# Mutating a nanobody against ribosomal protein L7A

The target is large subunit ribosomal protein L7A from Candidatus Fimimonas, or possibly one domain of it.

Target sequence: MDNNTERTVVGKKQILRFTKANELKRIRIATDADADYVRAIVSVAKAHNVPVETEDTMEQIAHRYGIDVPCGAVGFLK

Starting nanobody, numbered sequentially along the chain: QVQLQESGGGLVQAGGSLRLSCAASGSTSGIKYMGWYRQAPGKQREFVAISRRRGIKYAGSVKGRFTISRDNAKNTVYLQMNSLEPEDTAVYYCNVLVKGVIYWGQGTQVTVSA

Folding the sequences together gives this model.
Amino acid sequence: MDNNTERTVVGKKQILRFTKANELKRIRIATDADADYVRAIVSVAKAHNVPVETEDTMEQIAHRYGIDVPCGAVGFLK
Amino acid sequence: QVQLQESGGGLVQAGGSLRLSCAASGSTSGIKYMGWYRQAPGKQREFVAISRRRGIKYAGSVKGRFTISRDNAKNTVYLQMNSLEPEDTAVYYCNVLVKGVIYWGQGTQVTVSA
């Protein structure tokens, strides 16, 4: 599904911005992310018809997508 | 919008050294960090080293043998790899974080023979 060089967006503010601009093809949210964080992203993602996946922990997302801290969500650029 | 070009990979005998370079070009204003990751065949990509303005971090398996350095004026990050072991064999990727977006290079192959 993912490849090694797929461009990603991190950070709540940036994910929301790119979602509203219709620049994301999907979002992956960590299974252990904060509930308020999740609600904010899911609400905007649904409004813009962006699929959301919840398969990885914050640590797994950080490891897989090259992020230096535990990461609550990653968006994938179209 | 950001392009990364790795170089310096190759074939080296165990105990040897290599120096990798990665230059960022394009819309590079606001680089937050540059880092190195590696991926051996059939394995997940793993963290190697990262350089931020406020610090440097290494994976435990490379600490003491690898040194990351950064030239901010050239938007270039380096990885000096000493005392190489066959387990270091992998494709090495650099990445950067710019304004929330993570960009990856194409990778450079490092092969360490016994």

All structures and binding changes described here were predicted by computer, not measured.

## 1. Variant I50N/G100Q

With I50N/G100Q, predicted binding was weaker. In the starting design, Ile50 in CDR2 rested against target Asp68, and Gly100 in CDR3 formed a backbone-to-backbone hydrogen bond with Val10 on a target strand. The variant could not be placed reliably, so its contacts were unknown. Glycine permits backbone angles that other residues resist, and glutamine may have strained the pairing, although Asn50 could also have been responsible.

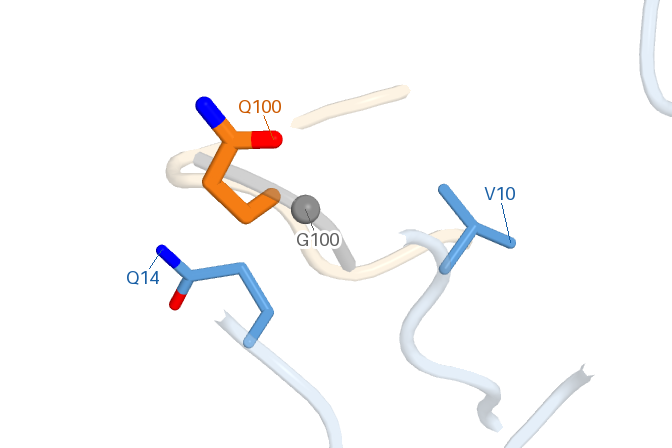
G100Q near target Val10 and Gln14, with the old side chain gray, the new one orange and target residues blue. Dashes in these pictures mark polar contacts in a single prediction; only those that persist from model to model count as bonds in the text.

## 2. Variant G100D/Y103L

G100D/Y103L was predicted to destabilize the complex severely. Aspartate put a charge where the binder's backbone had met target Val10, while leucine removed the CDR3 aromatic ring that had lain against target Arg7. No dependable binding geometry emerged, and the two effects could not be separated.

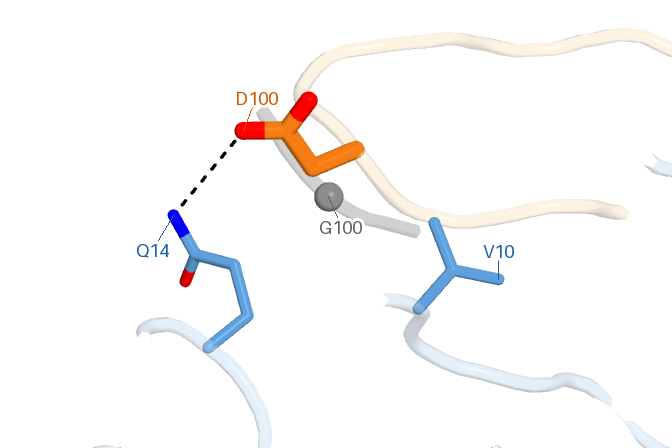
G100D beside target Val10 and Gln14.

## 3. Variant R52H/V101N

The modelled interface deteriorated sharply with R52H/V101N. Arg52 in CDR2 had formed a salt bridge with target Asp68, and Val101 in CDR3 had touched target Phe18. The new arrangement was uncertain, but both mutations plausibly hurt: histidine is shorter than arginine and mostly uncharged, and asparagine is a polar partner for a hydrophobic ring.

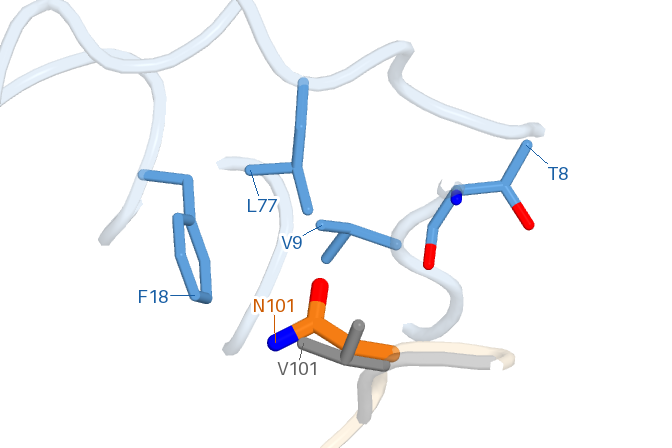
V101N, overlaid on the earlier design's pose, with target Thr8, Val9, Phe18 and Leu77.

## 4. Variant R52P/G100Q

R52P/G100Q made predicted binding much weaker, and the model found no convincing placement. Proline could not have maintained the salt bridge to target Asp68, and glutamine again replaced the glycine paired with target Val10. The loss exceeded that of I50N/G100Q, suggesting that R52P was more disruptive than I50N in this setting.

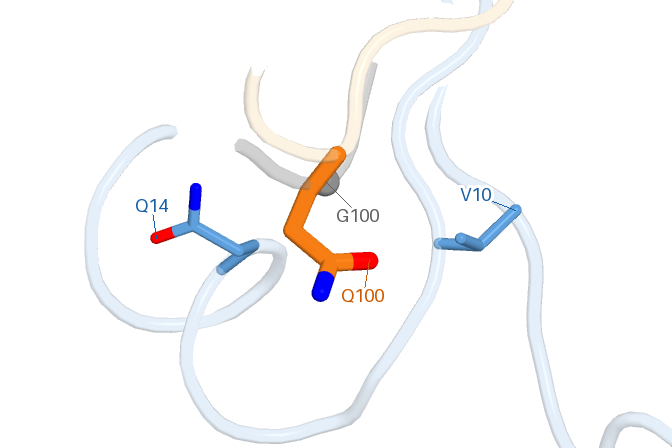
G100Q with target Val10 and Gln14.

## 5. Variant R54T/K99G

R54T/K99G made predicted binding stronger and became the running best. Position 54 in CDR2 had no persistent target contact as either arginine or threonine. Lys99 in CDR3 had only grazed target Gln14 and Arg17, and Gly99 brushed those residues plus Phe18.

Such faint contacts did not explain the gain. Removing a positive charge near target Arg17 may have eased repulsion, or glycine may have relaxed the loop, but neither mutation was tested alone.

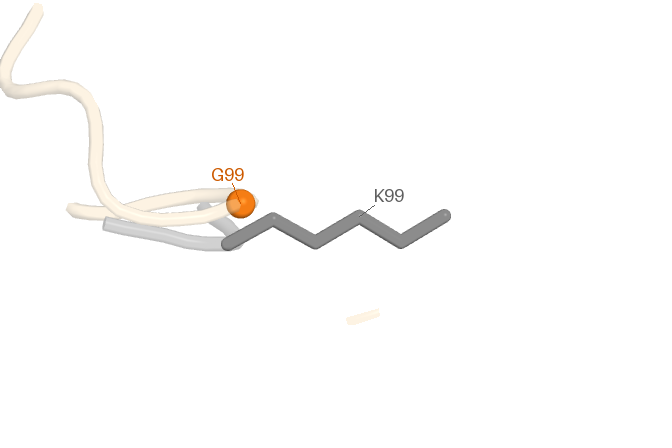
The K99G site, with no target residue close enough to be drawn.

## 6. Variant G99P/G100R

Adding G99P/G100R caused a steep deterioration of the modelled interface, and the binder's position became uncertain. The two glycines had skimmed target Gln14, Arg17 and Phe18 and hydrogen-bonded to Val10. Proline may have stiffened this stretch in an unsuitable shape, while arginine brought bulk and positive charge back toward target Arg17.

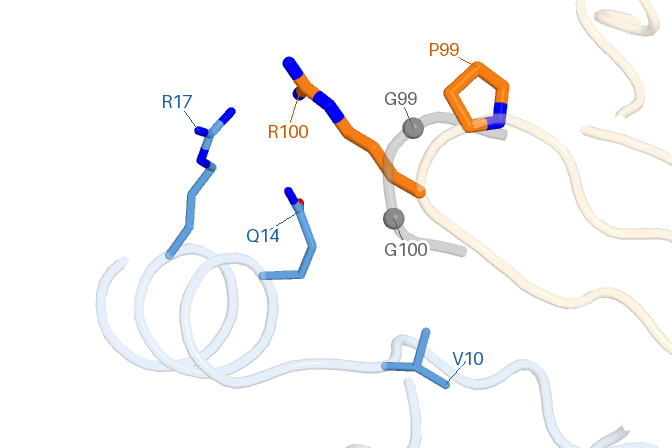
G99P/G100R with target Val10, Gln14 and Arg17.

## 7. Variant Y33H/G100M

Predicted binding fell far below the running best with Y33H/G100M. Tyr33 in CDR1 had hydrogen-bonded to the backbone of Gly66 in a target loop, a distance that the shorter histidine might not span. Methionine displaced the glycine bonded to target Val10. Without a trustworthy structure, the loss could not be assigned to either site.

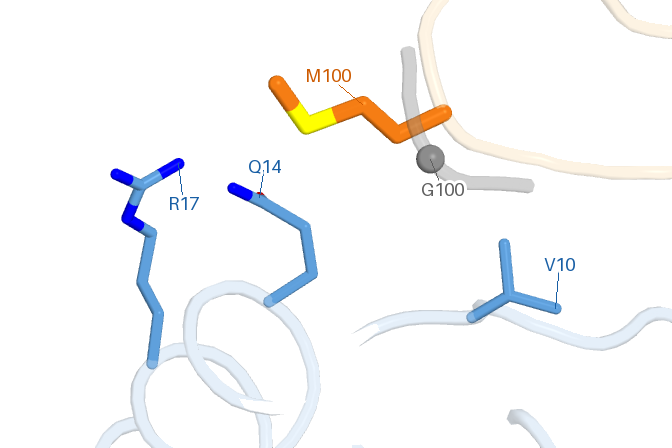
G100M near target Val10, Gln14 and Arg17.

## 8. Variant Y33S/L97I

Y33S/L97I was predicted to destabilize the complex. Ser33 lost the hydrogen bond to target Gly66, probably because it was too short, and Ile97 in CDR3 lost the light touch that leucine had made with target Val10.

The changes extended further. Binder Phe47 gained contact with target Asp68, but binder Gln39 and Arg45 lost their hydrogen bonds to target Asn4, and binder Tyr103 left target Arg7. This pattern suggested that the whole nanobody had shifted a little.

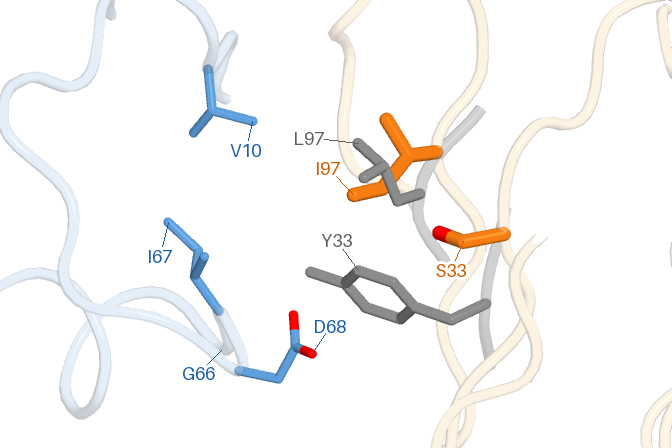
Y33S/L97I with target Val10, Gly66, Ile67 and Asp68.

## 9. Variant L97F

The modelled interface improved with L97F, which joined R54T/K99G in the running best. Where leucine had scarcely reached target Val10, phenylalanine sat firmly against it. Because this was the only mutation, it could take the credit. The larger ring probably covered hydrophobic surface that neither leucine nor isoleucine had reached well.

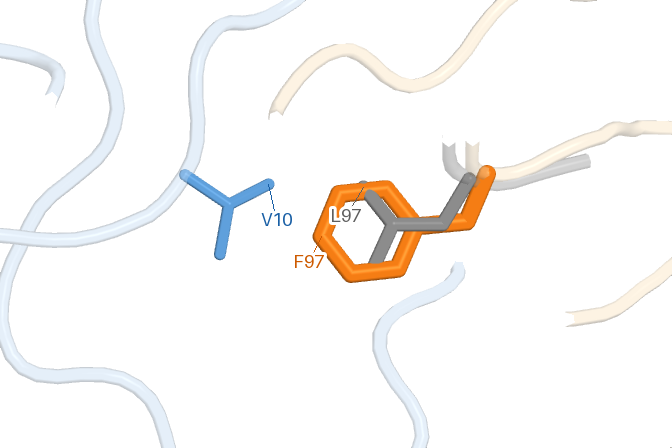
L97F next to target Val10.

## 10. Variant G100T/V101I

G100T/V101I left predicted binding much weaker. Thr100 leaned against target Gln14 but lacked the glycine's backbone hydrogen bond to Val10, and binder Phe97 lost its contact with Val10 too. Position 101, which touched target Leu77 in the running best, still did so as isoleucine. Suspicion therefore fell mainly on threonine, whose branched side chain may have pushed CDR3 away from the target strand.

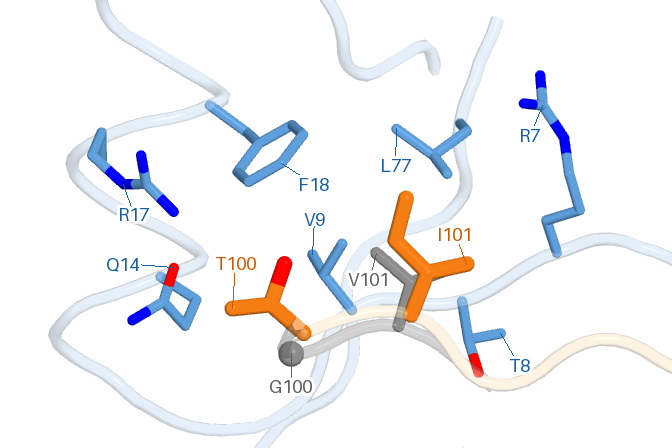
G100T/V101I among target Arg7, Thr8, Val9, Gln14, Arg17, Phe18 and Leu77.

## 11. Variant I102T

I102T alone was predicted to destabilize the complex greatly. Ile102 in CDR3 had formed a backbone hydrogen bond with target Thr8 while its side chain nestled against Val10 and Ile67. The variant had no well-defined position on the target. Threonine retains isoleucine's branching but is smaller and carries a hydroxyl, which probably suited these hydrophobic neighbours poorly.

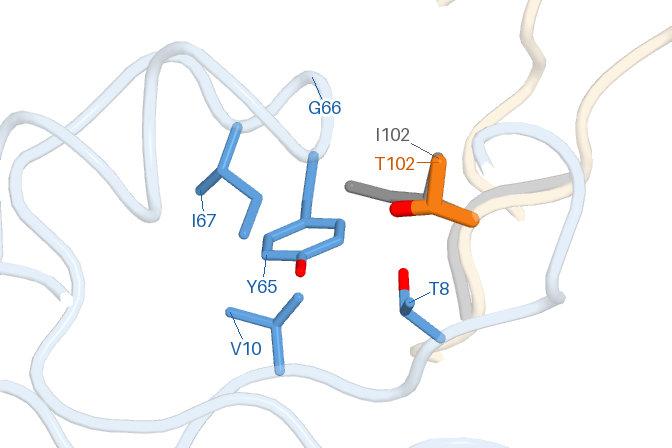
I102T with target Thr8, Val10, Tyr65, Gly66 and Ile67.

## 12. Variant V101I/I102V

Predicted binding was stronger with V101I/I102V, and both mutations entered the running best. Ile101 contacted target Val9, Phe18 and Leu77, where valine had contacted only Leu77. Val102 kept the backbone bond to target Thr8 but gave up the side-chain contacts with Val10 and Ile67.

Wider hydrophobic coverage at 101 may have driven the gain, though the pair was not separated. Valine and threonine are similar in size, so the earlier I102T loss more likely reflected polarity than shortening.

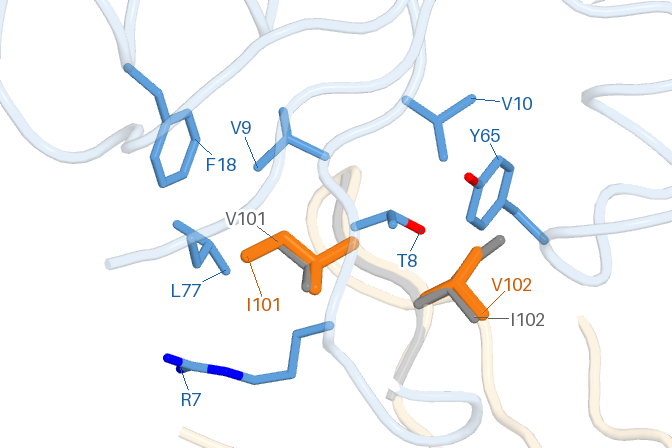
V101I/I102V with target Arg7, Thr8, Val9, Val10, Phe18, Tyr65 and Leu77.

## 13. Variant R52K/Y103S

R52K/Y103S was predicted to stabilize the complex and was carried forward as the running best. Lys52 preserved the salt bridge to target Asp68 and also lay closely against that residue. Unlike histidine or proline, lysine offered both length and a dependable positive charge. Ser103 only skimmed target Arg7, so the tyrosine's contact there appeared dispensable. Either mutation could have supplied the gain.

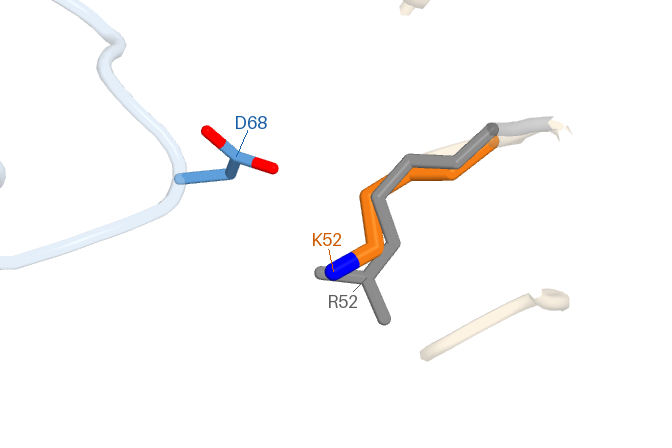
R52K beside target Asp68.

## 14. Variant S103D

With S103D, the modelled interface deteriorated greatly. Yet Asp103 pressed against target Arg7 and formed a salt bridge, where serine had hardly touched it. Binder Gln1 also met Arg7, and binder Tyr93 gained a hydrogen bond to target Asn4. These contacts did not account for the result. The cost of stripping water from aspartate, or its poor fit to strand geometry, might have outweighed them.

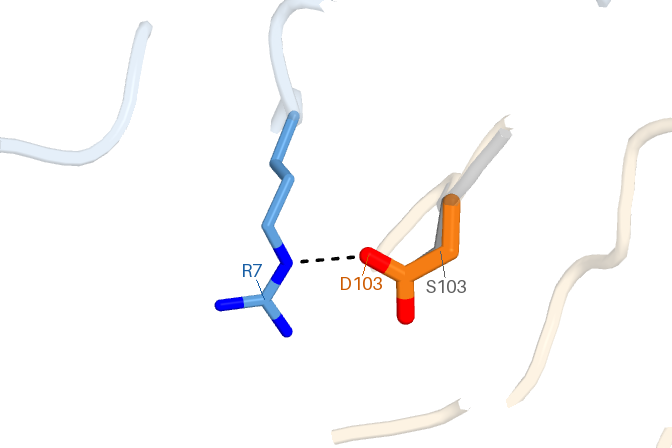
S103D next to target Arg7.

## 15. Variant G100M/I101N

G100M/I101N made predicted binding far weaker, with no reliable structure for the complex. Methionine replaced the glycine paired with target Val10, and asparagine replaced the hydrophobic side chain lying against target Phe18 and Leu77. Both had appeared in earlier large losses, though neither had been isolated.

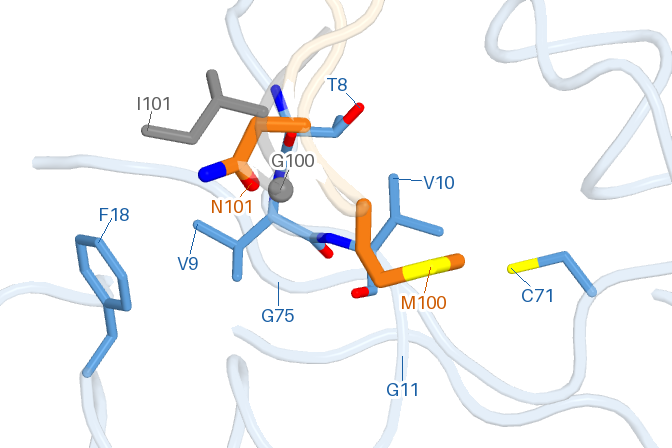
G100M/I101N, overlaid on the earlier design's pose, with target Thr8, Val9, Val10, Gly11, Phe18, Cys71 and Gly75.

## 16. Variant S103N

S103N was predicted to destabilize the complex, though less than S103D. Asparagine made fuller contact with target Arg7 than serine had, so the contacts again failed to explain the loss. Asparagine and aspartate are both less suited to strands than serine or tyrosine, which may have mattered beside the backbone bond from binder Val102 to target Thr8.

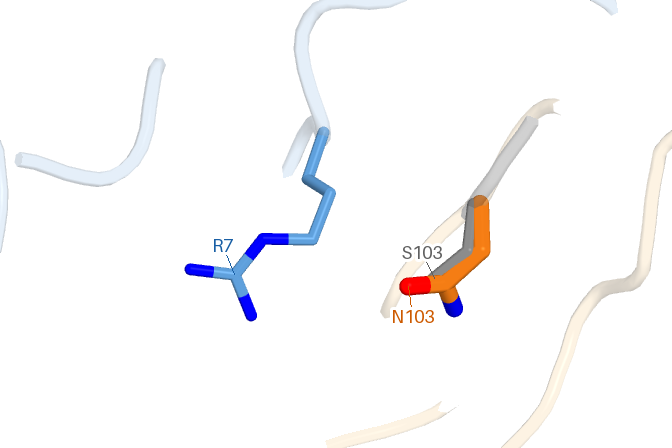
S103N next to target Arg7.

## 17. Variant Y33I/I101S

The modelled interface deteriorated badly with Y33I/I101S, and the binder's placement was unresolved. Tyr33 had bonded to the backbone of target Gly66 and rested against Asp68, but isoleucine has no hydroxyl to offer. At 101, serine was probably too small and polar to cover target Phe18 and Leu77 as isoleucine had.

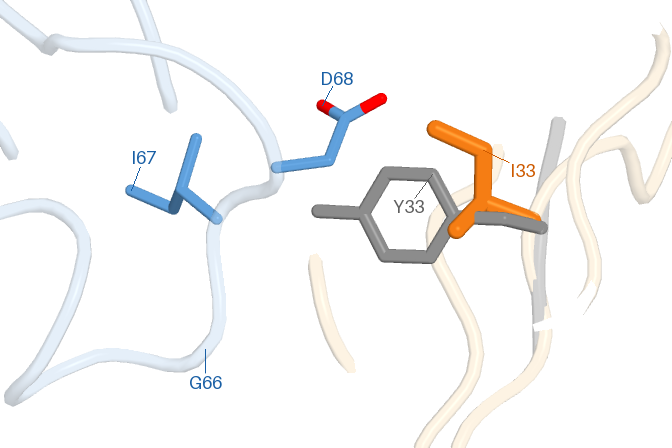
Y33I, overlaid on the earlier design's pose, with target Gly66, Ile67 and Asp68.

## The overall best design

Variant 13 was the overall best, carrying R52K/R54T/L97F/K99G/V101I/I102V/Y103S. Its predicted binding was much stronger than that of the starting design, and its interface was modelled with confidence.

Final sequence: QVQLQESGGGLVQAGGSLRLSCAASGSTSGIKYMGWYRQAPGKQREFVAISKRTGIKYAGSVKGRFTISRDNAKNTVYLQMNSLEPEDTAVYYCNVFVGGIVSWGQGTQVTVSA

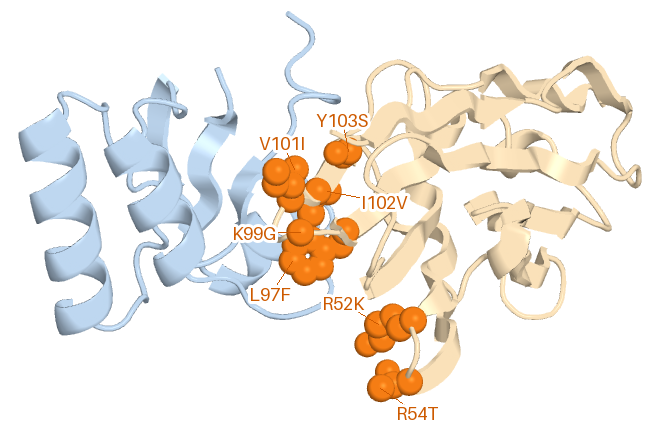
The final complex, with the target pale blue, the binder pale orange and side chains that differ from the start shown as orange spheres.

## What this target wants from a binder

The predictions favored a CDR3 that paired backbone to backbone with the target strand, through Gly100 to target Val10 and Val102 to target Thr8. Every variant replacing Gly100 fared worse, although each carried a second mutation. Around this pairing, hydrophobic side chains were preferred: phenylalanine at 97 against target Val10, isoleucine at 101 against target Phe18 and Leu77, and valine or isoleucine at 102.

At the target loop from Gly66 to Asp68, the predictions favored tyrosine at binder position 33 and a long, positive side chain at 52. Binder Asn95 also hydrogen-bonded to target Gly66. Framework residues Tyr37, Gln39, Arg45, Tyr93 and Trp104 completed the interface around target Asn4, Thr5 and Arg64 to Gly66, though none of these supporting positions was mutated.

The modelled results argued against replacing Gly100 or Tyr33, removing the charge at 52, or placing polar side chains at 101 or 102. At 103, serine was preferred to asparagine and especially to aspartate, despite the salt bridge that aspartate made with target Arg7.